Engineer: The target is a helix-turn-helix transcriptional regulator from Bacillales, possibly just one domain of it: MSWKFTVPLADDTRMKIAYALSKEEELCVCDVANITGSTIANVSHHLRTLKNMGLAKYRKEGKLVFYSLDDDHVKQLIMLAMAHQREEKAHV

The starting minibinder is: QKKSSAGQLTERQQRFLRELAKLFVPQVKESLDYEKVFKAFAFVTSVLLGIDVDENEEALKNMFDEALEELEKEQ

Analyst: Every structure and binding outcome here is a computational prediction, not an assay result.

Engineer: Binder L23, in helix 1, rests against target H84. What would you expect L23K to do to binding?

Analyst: Probably strengthen it. The lysine hydrogen-bonds to H84 and forms a salt bridge with target E87, so the gain likely comes from meeting polar partners that leucine cannot satisfy. This variant becomes the template.

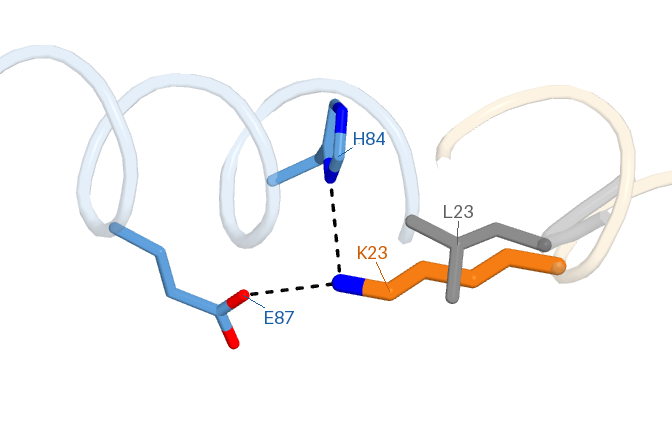
Close-up of L23K with target H84 and E87, showing the old side chain in gray, the new one in orange and target residues in blue. Only one of the repeated predictions is pictured each time, with dashes for its possible hydrogen bonds; some don't hold up in repeat predictions, and the text doesn't count them.

Engineer: Binder F43, in helix 2, nestles among target R14, A18, L50, M53, L55 and I78. Is predicted binding stronger or weaker with F43W?

Analyst: Weaker. Tryptophan reaches target M15 but loses I78, and the hydrogen bond from binder S46 to target R14 disappears. The larger ring probably fits this mostly hydrophobic pocket less well.

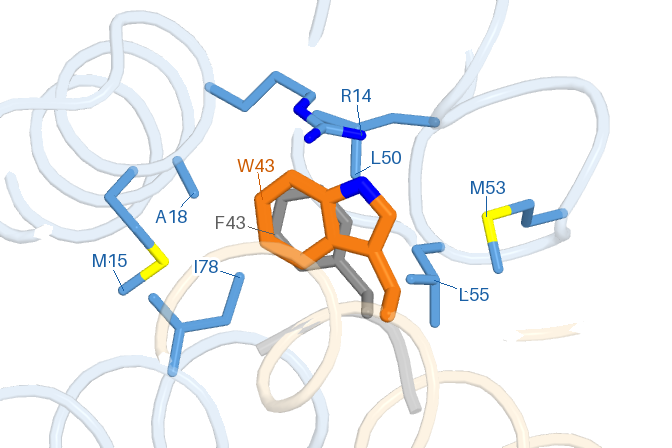
Close-up of F43W with target R14, M15, A18, L50, M53, L55 and I78.

Engineer: Binder G50, in a loop, only grazes target D11. Before I order G50Y, does it hurt binding?

Analyst: Yes, binding is predicted to suffer. Tyrosine meets target A10, but binder F43 loses target I78. Replacing a flexible glycine may disturb how the adjoining helix sits.

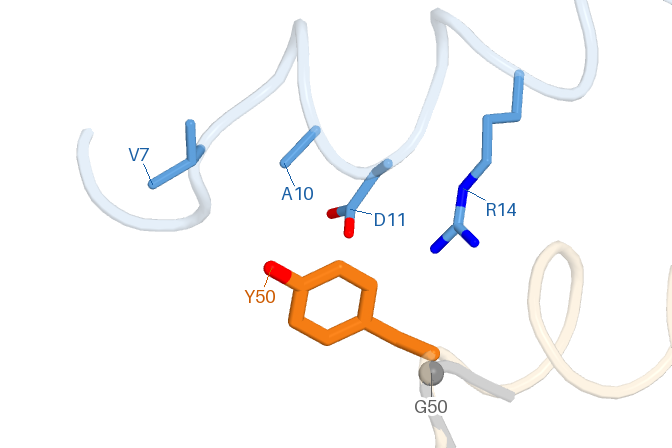
Close-up of G50Y with target V7, A10, D11 and R14.

Engineer: Binder E30, in helix 1, just brushes target H73. What should E30L do?

Analyst: Probably nothing to binding. Leucine makes equally little contact with H73, suggesting a peripheral position. The template keeps glutamate.

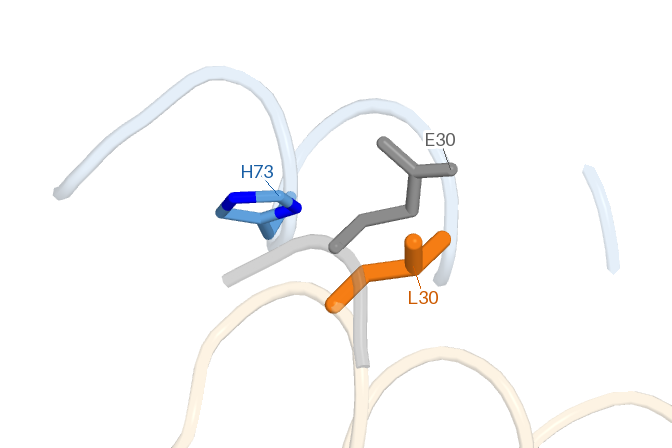
Close-up of E30L with target H73.

Engineer: Binder L20, in helix 1, lies against target H84. Stronger or weaker with L20V?

Analyst: Far weaker, by prediction. No reliable bound arrangement emerges, so there are no contacts to explain it. Valine is shorter and less suited to a helix, and either could matter.

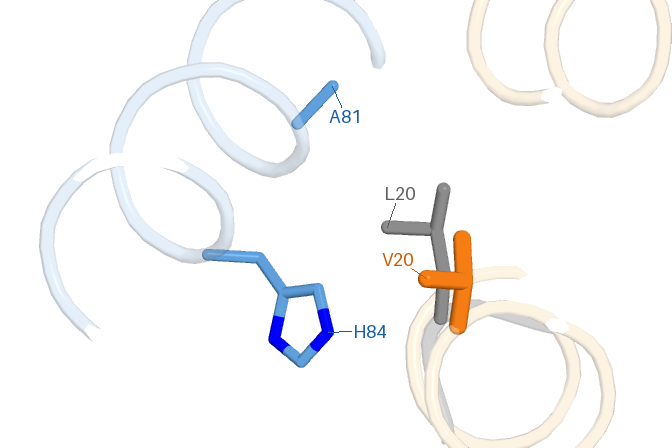
Close-up of L20V with target A81 and H84.

Engineer: Back to binder F43, in its pocket around target L50, L55 and I78. Does F43Y hurt?

Analyst: Yes, predicted binding suffers badly. Tyrosine keeps target L50, M53 and L55 but loses R14, A18 and I78. The binder shifts, and its Q27 loses its hydrogen bonds to target H73 and Q76. As with tryptophan, the pocket seems intolerant of extra bulk, and burying a hydroxyl may add to the cost.

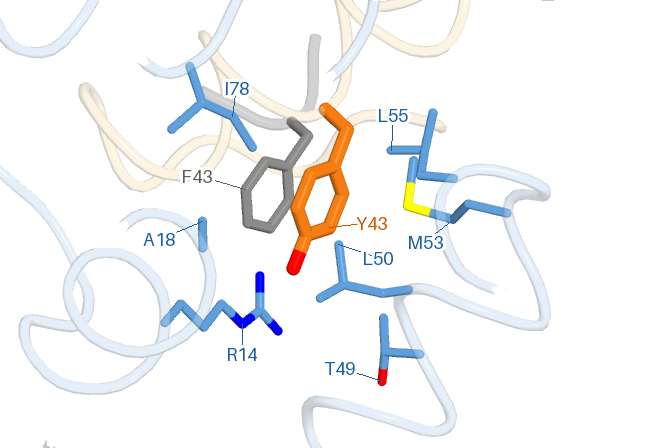
Close-up of F43Y with target R14, A18, T49, L50, M53, L55 and I78.

Engineer: Binder F16, in helix 1, touches target H84 and E88 and has a backbone hydrogen bond to H84. What do you expect from F16Y?

Analyst: Probably no change in binding. Tyrosine preserves those contacts, so there seems to be room for a hydroxyl here, but no reward. Phenylalanine stays.

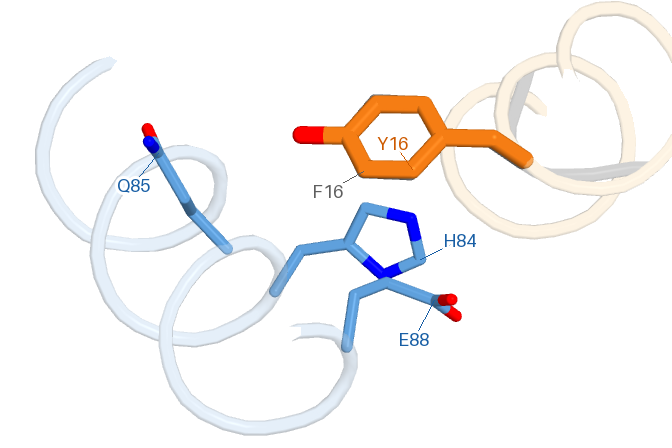
Close-up of F16Y with target H84, Q85 and E88.

Engineer: Take binder L20 again, next to target H84. Is L20P stronger or weaker?

Analyst: Much weaker in the prediction, with no dependable placement on the target. Proline lacks a backbone NH and may distort helix 1. Like valine, it also gives up leucine's reach.

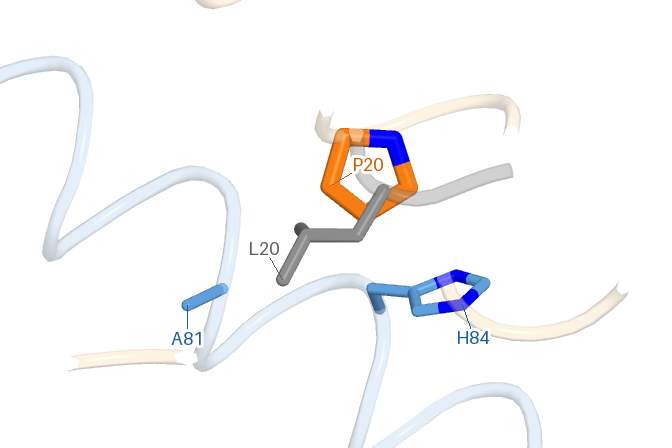
Close-up of L20P with target A81 and H84.

Engineer: Binder V47, in helix 2, contacts target R14 and M15. Would V47E hurt?

Analyst: Yes, severely, according to the model. Glutamate keeps both contacts and forms a salt bridge with R14, but the binder shifts, and its F16 and K23 lose their hydrogen bonds to target H84. A long, charged side chain probably cannot fit here without displacing the rest.

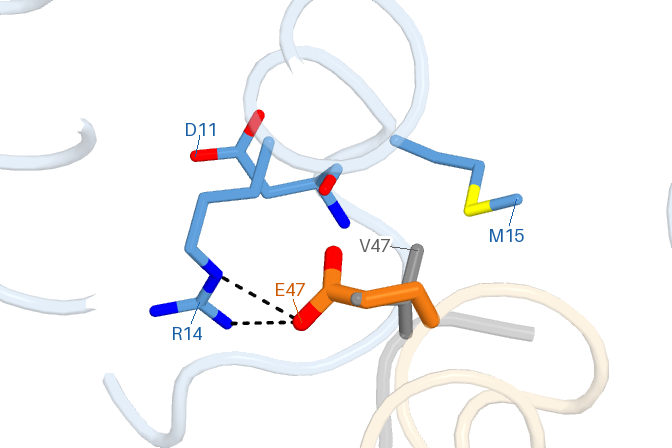
Close-up of V47E with target D11, R14 and M15.

Engineer: Binder Q13, in helix 1, has no lasting contact with the target. What would Q13I do to binding?

Analyst: Probably weaken it. Isoleucine finds no steady partner either, and binder V44 loses touch with target M15. The contacts offer no clear explanation.

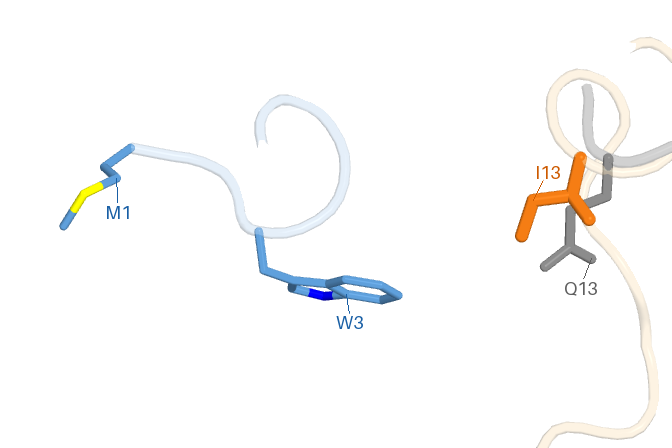
Close-up of Q13I with target M1 and W3.

Engineer: The template still has V47 against target R14 and M15. Stronger or weaker with V47A?

Analyst: Predicted binding is far stronger. Alanine touches only M15, while binder F16 gains contact with target Q85 and binder L48 with target A81. Together with the glutamate result, this suggests a tight spot where a small, helix-friendly residue lets the binder settle. The template is now L23K/V47A.

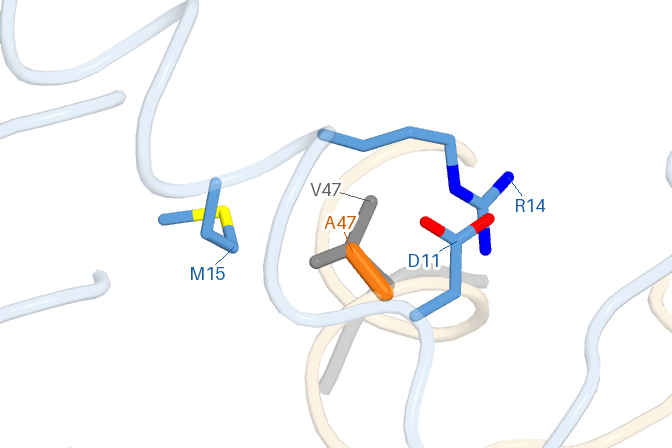
Close-up of V47A with target D11, R14 and M15.

Engineer: Binder E57, in helix 3, makes no consistent target contact. Does E57L hurt?

Analyst: No, it is predicted to be essentially neutral. The binder's placement shifts, but leucine also finds nothing to hold, which probably explains the indifference. It is not carried forward.

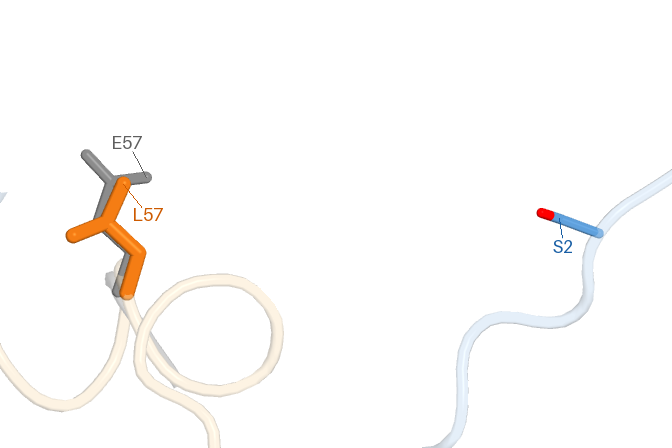
Close-up of E57L with target S2.

Engineer: Binder K36, in helix 2, forms salt bridges with target D70 and D71 and touches V74. What do you expect of K36M?

Analyst: Probably weaker binding. Methionine retains V74 but loses the salt bridges, and binder V37 and A40 lose target L77. This acidic target loop appears to need a positive partner.

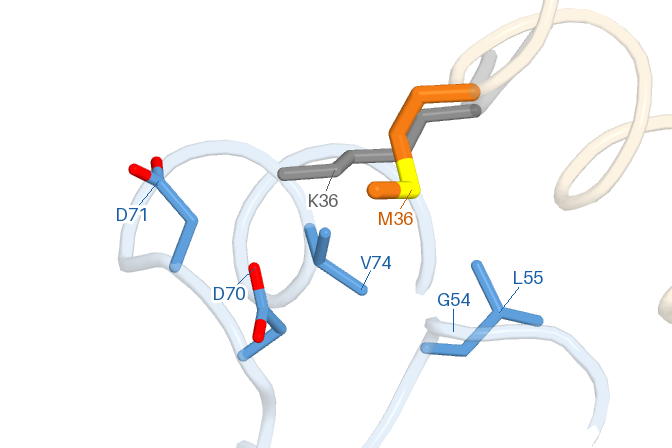
Close-up of K36M with target G54, L55, D70, D71 and V74.

Engineer: Binder E30 still only skims target H73. Stronger or weaker with E30V?

Analyst: Neither; the predictions are about equal. Valine does rest against H73, but as with leucine, a hydrophobic residue at this edge seems to add little. Glutamate remains.

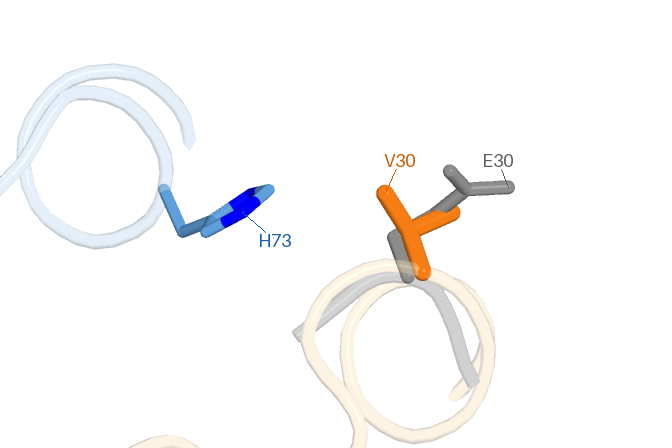
Close-up of E30V with target H73.

Engineer: Binder Q27, in helix 1, hydrogen-bonds to target H73 and Q76 and touches L77. Does Q27L hurt?

Analyst: No, it is predicted to help. Leucine gives up the hydrogen bonds but lies against H73, Q76 and L77, and binder F24 gains target L80. Extending the hydrophobic patch around L77 is probably worth more than polar bonds that compete with water. The template becomes L23K/Q27L/V47A.

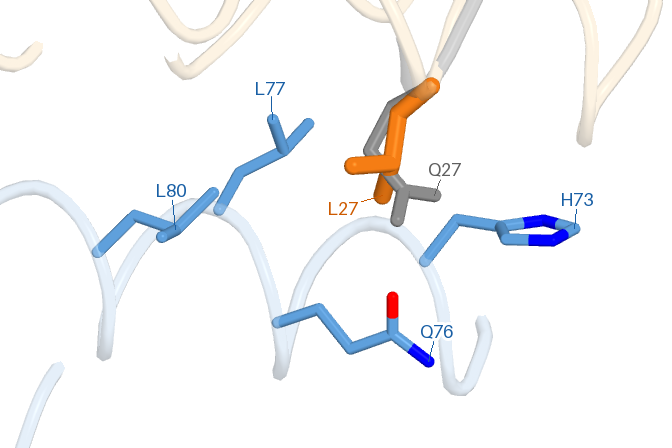
Close-up of Q27L with target H73, Q76, L77 and L80.

Engineer: Binder V37, in helix 2, also leans on target L77. What should V37T do to binding?

Analyst: Probably weaken it. Threonine keeps L77 and adds a hydrogen bond to target H73, which apparently does not repay putting a polar group in that hydrophobic patch.

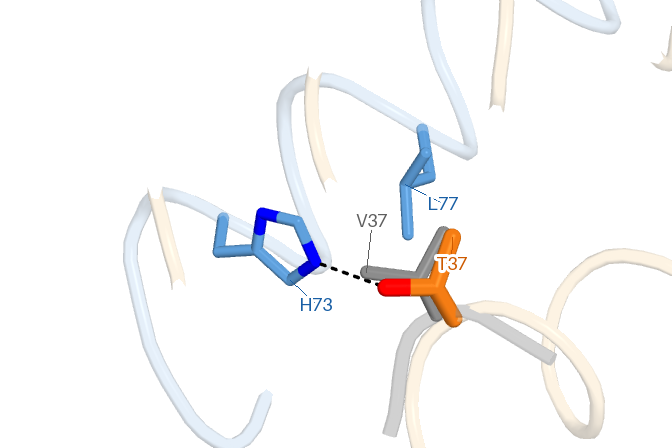
Close-up of V37T with target H73 and L77.

Engineer: On this template, binder F16 still touches target H84 and E88, with its backbone bond to H84. Is F16Y stronger or weaker now?

Analyst: Neither; predicted binding is again about equal. Tyrosine keeps those contacts and now touches and hydrogen-bonds to target Q85, perhaps too close to solvent to matter. Phenylalanine stays.

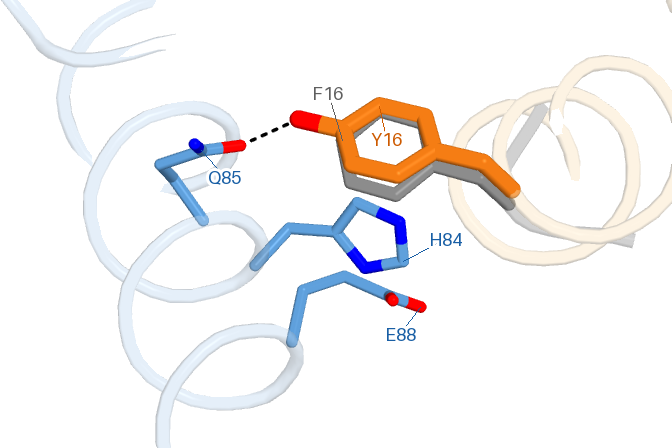
Close-up of F16Y with target H84, Q85 and E88.

Engineer: Which design is best overall?

Analyst: L23K/Q27L/V47A, which has a confidently modelled interface and is predicted to bind far better than the starting design. Its sequence is: QKKSSAGQLTERQQRFLRELAKKFVPLVKESLDYEKVFKAFAFVTSALLGIDVDENEEALKNMFDEALEELEKEQ

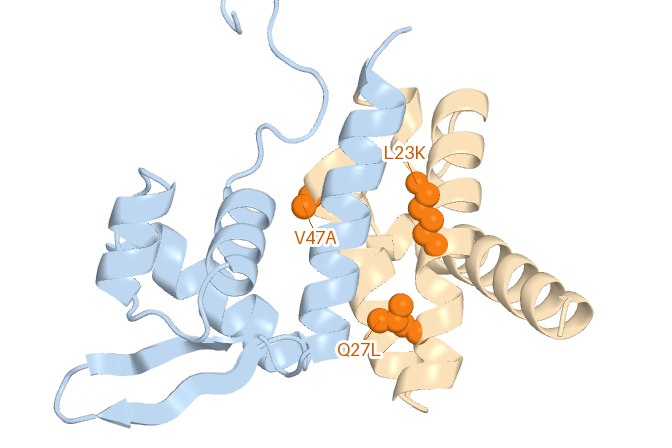
The whole final complex, with the target in pale blue, the binder in pale orange and the side chains that differ from the start as orange spheres.

Engineer: What does this target want from a binder?

Analyst: The predictions favor a closely fitted hydrophobic core flanked by matched charges. On binder helix 2, that means phenylalanine at 43 for the pocket around target L50, L55 and I78, a small alanine at 47 against target M15, and a positive residue at 36 for target D70 and D71. Target L77 suits nonpolar partners, such as binder F24, L27 and V37. Along target H84, the predictions favor leucine at binder position 20, phenylalanine or tyrosine at 16, and lysine at 23, which also reaches target E87.

They disfavor larger rings at binder position 43, glutamate at 47, valine or proline at 20, methionine at 36, threonine at 37, tyrosine in place of G50 and isoleucine at 13. The hydrophobic substitutions at 30 and 57 bring no predicted gain. Nor is a new hydrogen bond or salt bridge enough on its own: it seems to pay only when the surrounding fit is preserved.